The target is a bacterial cupin domain-containing protein, with this sequence: MRFNQGELLAQIEKLPEHSRFHYPLRHGSMKVGIYAPVGVDDQTPHKQDELYIIISGNGVFEQEGTSTPFAPGDVLFVKAGIAHRFAEFSEDFKTWVIFWGPDGGE

The binder is a 119-residue nanobody that starts as: QVQLVESGGGLVQPGGSLRLSCAASGRLSSKDVMNWVRQPPGKGLEWVSGISLKDGKTTYADSVEGRFTIIRDNDKKMVYLQMTSLKTEDTAVYYCARTNPSYMSMDYEGQGTQVTVSS

The predicted pose of the binder on its target:
């Protein structure tokens, strides 16, 4: 089963600006897709462990009061329940997102 | 909790029409977006259409625009998908789903409803 980045982004661009995400792969607890926010990223902590794999764009990632820059190809890991957000991001920012595991994390 | 129950699927010929229904129970927020997503045989989930519960604004995937219409009835807590000019590639299990932007999630708990477009 293959998920093409360009095809998935074309679907995401049709979604409302505050909802620019879609996860076409669902397998057990695992969800995989793309997040491409516009404007502001106001997230609430997620129940599952999470990875971001940066496709394009640059910016600042905030996690637990620490700010770090990010760039294409970076992998960002967030434990379940940990507050995080993309505090600053360029207009071309797009990332793969992977959720997995039980509520509360592993 | 919000429970979503899909119905109205069936077998139709190409060019035919169907109307899918999604019954919601529980509390919906005016900030919610309600969606239809589908899973064709052996493929991942494909987003089909969405409607904002706040202002009724609708959006459609390119593959269905002009053929499908998403409709809400807030009083009855129903969302519909009116499908026309059906094609064999529209064959899928159709799910009703709620977008939750703060959690970056799309919630669906129903069994879905099967649409089969075949001669």
């Amino acid at each position: 089963m293959r998920f093409n980045q360009g095809e998935l982004l074309a679907q995401i661009e049709k979604l409302p600006e505050h909802s620019r995400f879609h996860y076409p792969l669902r397998h057990g607890s695992m969800k995989v897709g793309i997040y491409a926010p516009v404007g502001v990223d106001d997230q609430t902590p997620h129940k599952q462990d999470e990875l971001y794999i940066i496709i394009s764009g640059n910016g600042v990632f905030e996690q637990e009061g620490t700010s770090t820059p990010f760039a294409p190809g970076d992998v960002l890991f967030v434990k379940a329940g940990i507050a995080h957000r993309f505090a600053e991001f360029s207009e071309d920012f797009k990332t793969w997102v992977i959720f997995w595991g039980p509520d509360g994390g592993e | 909790q919000v429970q979503l129950v899909e119905s109205g699927g069936g077998l139709v010929q190409p060019g035919g029409s169907l109307r899918l229904s999604c019954a919601a129970s529980g509390r919906l927020s005016s900030k919610d977006v309600m969606n239809w997503v589908r899973q064709p045989p052996g493929k991942g989930l494909e987003w089909v259409s969405g409607i904002s519960l706040k202002d009724g604004k609708t959006t459609y995937a390119d593959s269905v625009e002009g053929r499908f219409t998403i409709i809400r009835d807030n009083d009855k807590k129903m969302v519909y998908l009116q499908m026309t000019s059906l094609k064999t590639e529209d064959t899928a299990v159709y799910y009703c789903a709620r977008t939750n932007p703060s959690y970056m999630s799309m919630d669906y708990e129903g069994q879905g409803t099967q649409v089969t477009v075949s001669s």

The site includes the target's helical Q11 and K14, loop residues from L15 to P24 and D42 to H46, and strand residues such as R26, Y35 and V97. Numbering is sequential along each chain and follows no antibody scheme. All structures and outcomes here come from computation rather than measurement.

Is the nanobody predicted to bind better with S to E at position 52, S to E at position 102 and Y to L at position 108?

Result: Yes, better. Binder E52 gains contact with target P16, and binder E102 adds packing and another hydrogen bond to target T44. The leucine largely lets go of target R26. This variant alone cannot apportion the credit, and all three edits enter the current lead.

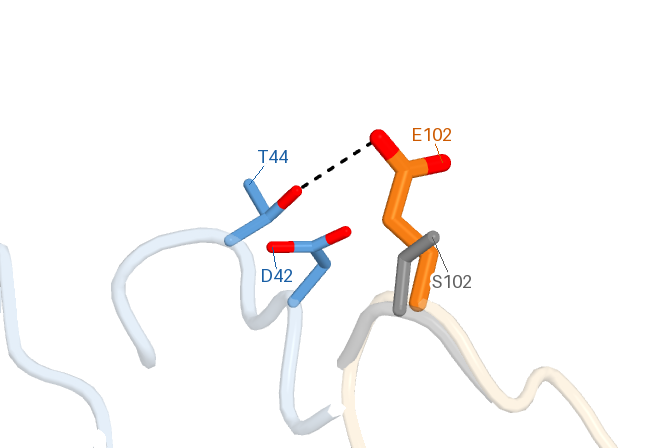
S to E at position 102 beside target D42 and T44, with the old side chain gray, the new one orange and target residues blue. Here and below, any dashes link polar atoms that lie close in one sampled model; only those that persist from model to model count as bonds in the text.

Is a variant with P to M at position 101, M to K at position 104 and L to Q at position 108 predicted to bind more strongly?

Result: No, it appears to bind far more weakly. Binder residue 104 loses target H46, and binder E102 loosens against target T44. Placing a charge among aromatic rings may be costly, though the other edits could contribute.

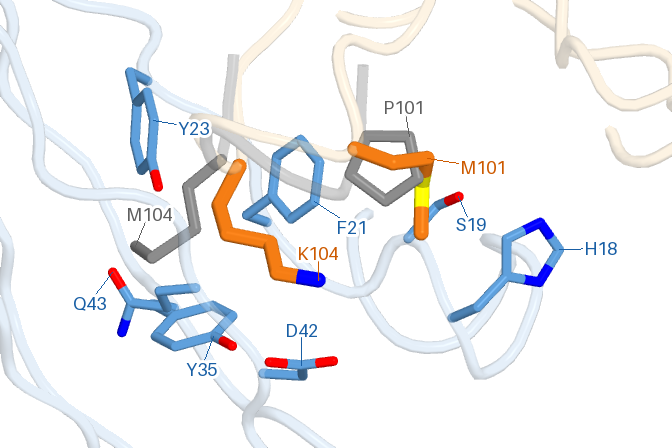
M to K at position 104 and P to M at position 101, near target H18, F21, Y35 and Q43.

What is the net predicted effect of M to F at position 104?

Result: A net loss in binding. The ring keeps methionine's main neighbours, but the backbone hydrogen bond to target Y23 disappears, as do several contacts with target T44. A rigid ring probably fits less easily than a flexible chain.

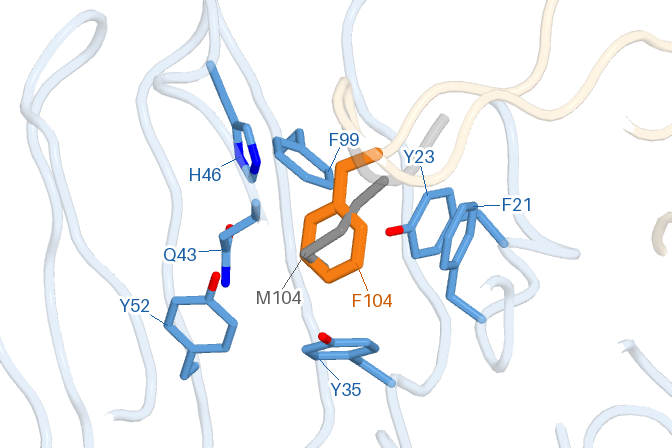
M to F at position 104, among target F21, Y23, Y35, Q43 and H46.

Is predicted binding preserved with Y to T at position 103?

Result: Yes, essentially preserved. Packing against target T44 goes while the backbone bond to target H46 stays, suggesting that the ring is dispensable. The edit is not kept.

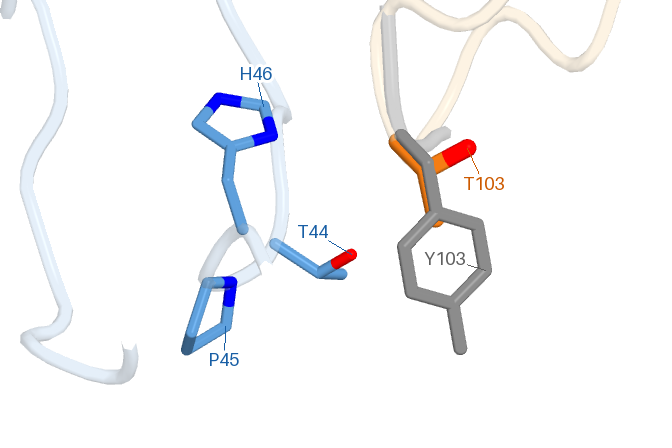
Y to T at position 103, beside target T44, P45 and H46.

How does T to F at position 99 rate for predicted binding?

Result: Harmful, most likely. The phenylalanine reaches target L15 as well as F21, while target H22 trades contact with binder W47 for binder M106. The added bulk may disturb the surrounding fit.

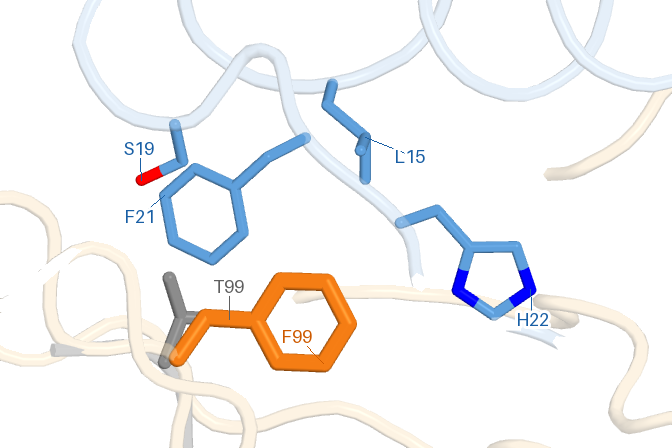
T to F at position 99, with target L15, F21 and H22.

Is binding expected to improve with V to T at position 33?

Result: No, it stays about the same. Valine rests against target P16, whereas the more polar threonine only grazes P16 and H18. Binder W47 also loses target H22. The current lead keeps valine.

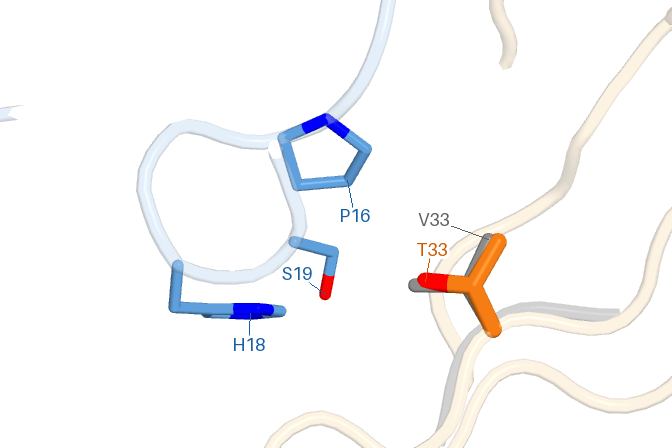
V to T at position 33, near target P16, H18 and S19.

Is the variant with Y to E at position 103 predicted to bind more strongly?

Result: Yes, it appears to, and it becomes the current lead. Glutamate keeps the backbone bond to target H46 and gives up packing on target T44. Binder E102 swaps a side-chain bond to T44 for a backbone one. These contacts do not readily explain the gain.

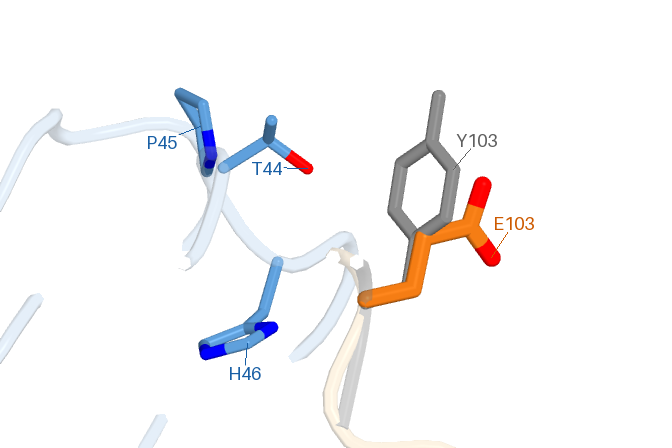
Y to E at position 103, beside target T44, P45 and H46.

What is the net computed effect of K to I at position 31, E to M at position 52 and P to I at position 101?

Result: A net loss in binding. Binder residue 31 loses its backbone bond to target H18, while the other two still touch target P16 and H18, respectively. The lost bond, altered charges or loss of proline's stiffness could each matter.

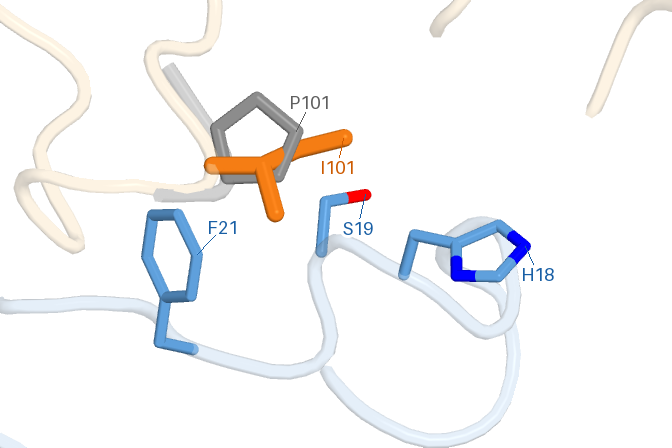
P to I at position 101, with target H18, S19 and F21.

Is modelled binding preserved with L to Y at position 108?

Result: No, it is reduced. Tyrosine lies against target R26, which leucine only brushes, so extra contact is no guarantee of benefit. This supports the earlier edit to leucine, although the contacts do not show why.

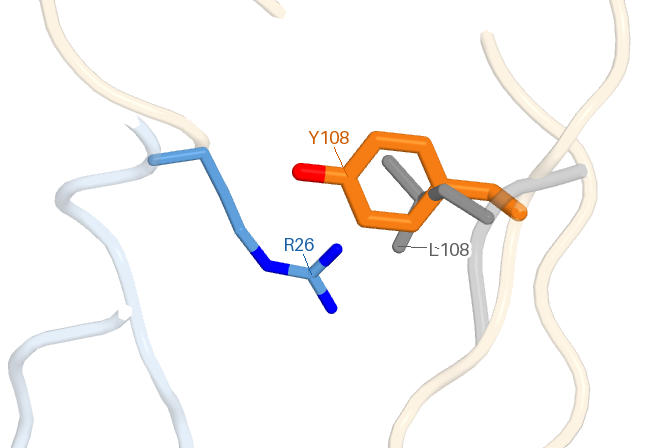
L to Y at position 108, beside target R26.

How does P to F at position 101 rate for predicted binding?

Result: Harmful, most likely. The ring touches target S19 in addition to H18, but binder E103 loses its bond to target H46 and binder M104 loses target V97. Replacing proline may shift the whole binding loop.

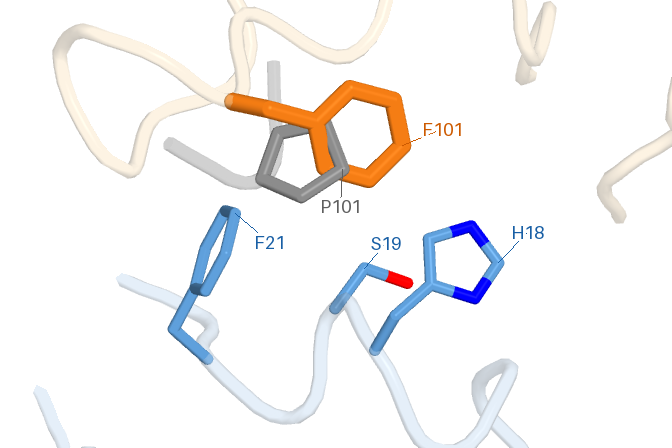
P to F at position 101, near target H18, S19 and F21.

Is the nanobody predicted to bind better with M to E at position 106?

Result: Yes, better. Methionine offers only a backbone bond to target R26. Glutamate keeps it, adds a salt bridge to that arginine, and hydrogen-bonds to target H22 and the backbone of target Y23, nestling against both. A carboxylate seems well matched to this cluster of donors. Although binder M104 loses target F21, this variant becomes the current lead.

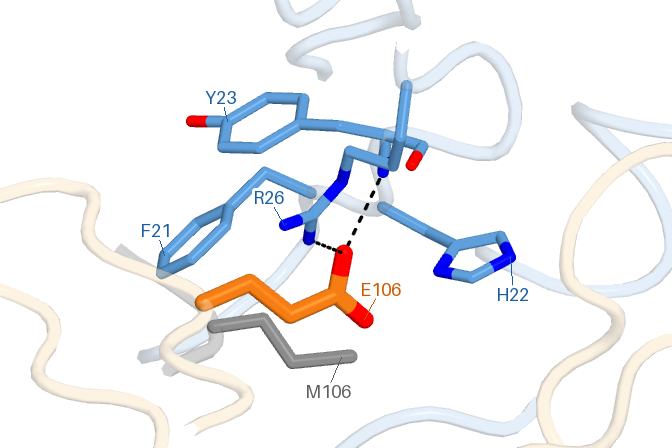
M to E at position 106, with target H22, Y23 and R26.

Is the variant with E to L at position 106 predicted to bind more strongly?

Result: No, it appears to bind far more weakly. Leucine's side chain can form neither hydrogen bonds nor a salt bridge, leaving only the backbone bond to target R26. Binder W47 also parts from target H22.

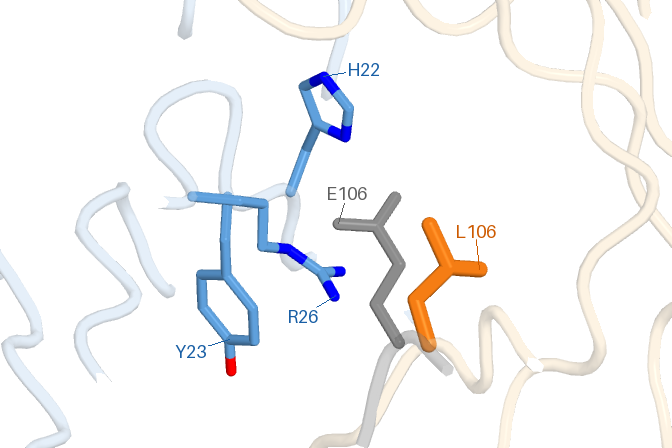
E to L at position 106, with target H22, Y23 and R26.

What is the net predicted effect of S to T at position 105, E to M at position 106 and L to Y at position 108?

Result: A large net loss in binding. Binder residue 105 still just skims target F21, and the tyrosine meets target R26, but the glutamate's polar network is gone. Both the methionine and the tyrosine fare worse in single-edit comparisons, so both probably contribute.

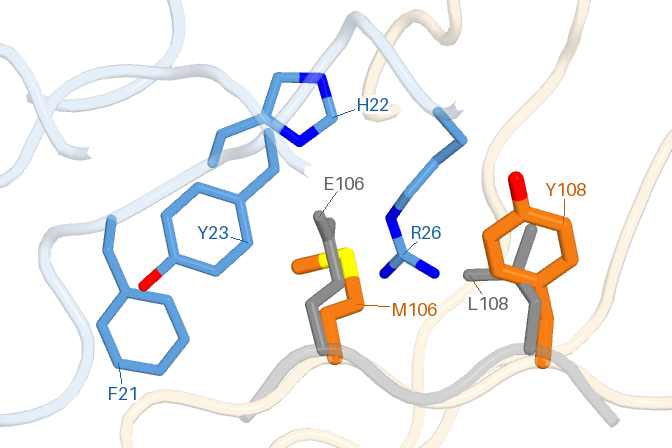
E to M at position 106 and L to Y at position 108, near target H22, Y23 and R26.

Is computed binding preserved with V to L at position 33?

Result: Yes, essentially preserved. Either side chain sits against target P16, and binder M104 regains target F21 without clear benefit. Valine stays in the current lead.

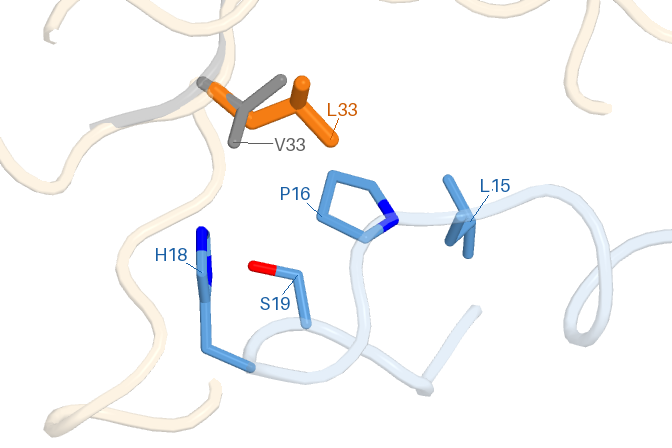
V to L at position 33, near target L15, P16 and H18.

How do T to Q at position 59, N to F at position 100 and E to Y at position 106 rate together for predicted binding?

Result: Harmful, most likely. The glutamine makes fuller contact with target K14 and P16, and binder residue 100 remains at the fringe of target F21. Tyrosine still bonds to target H22 but lacks the contacts with target Y23 and the salt bridge to target R26. The missing charge is a plausible cause, though it is not isolated here.

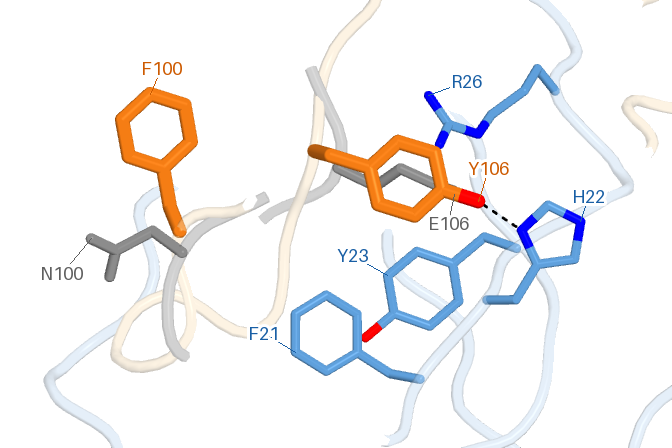
E to Y at position 106 and N to F at position 100, with target F21, H22, Y23 and R26.

Is binding expected to improve with E to T at position 102?

Result: No, it stays about the same. Both residues hold target T44 through the same backbone bonds, which may be why the side chain matters little. The edit is not kept.

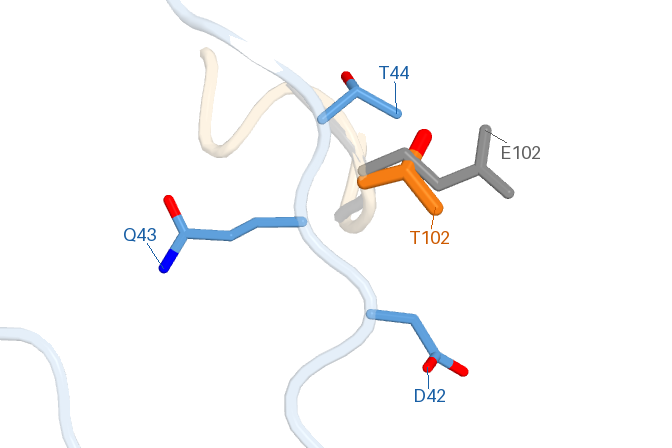
E to T at position 102, beside target D42, Q43 and T44.

The best design overall carries E at positions 52, 102, 103 and 106 and L at position 108. It is predicted to bind far better than the start, with a confidently modelled interface. Its sequence is: QVQLVESGGGLVQPGGSLRLSCAASGRLSSKDVMNWVRQPPGKGLEWVSGIELKDGKTTYADSVEGRFTIIRDNDKKMVYLQMTSLKTEDTAVYYCARTNPEEMSEDLEGQGTQVTVSS

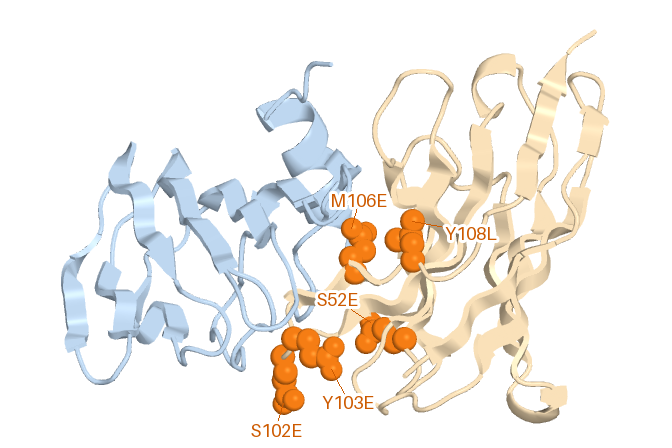
The final complex, with the target pale blue, the binder pale orange and side chains that differ from the start as orange spheres.

The predictions favor, most clearly, a glutamate at binder position 106 to engage target H22, Y23 and R26; methionine and leucine both do worse. They also favor a flexible methionine at 104 against target Y35, Q43, H46 and V97, a compact threonine at 99 against target F21, and proline at 101 against target H18. Glutamate is preferred at 103 and leucine at 108, for reasons the contacts leave open.

Binder L45, W47 and D62 supply much of the remaining interface, including backbone pairing with target P24, packing on target L15 and a salt bridge to target K14, though no variant tests them. Binder positions 33 and 102 tolerate the single edits tried. The predictions argue against phenylalanine at 99, 101 or 104, tyrosine at 108, and giving up the negative charge at 106.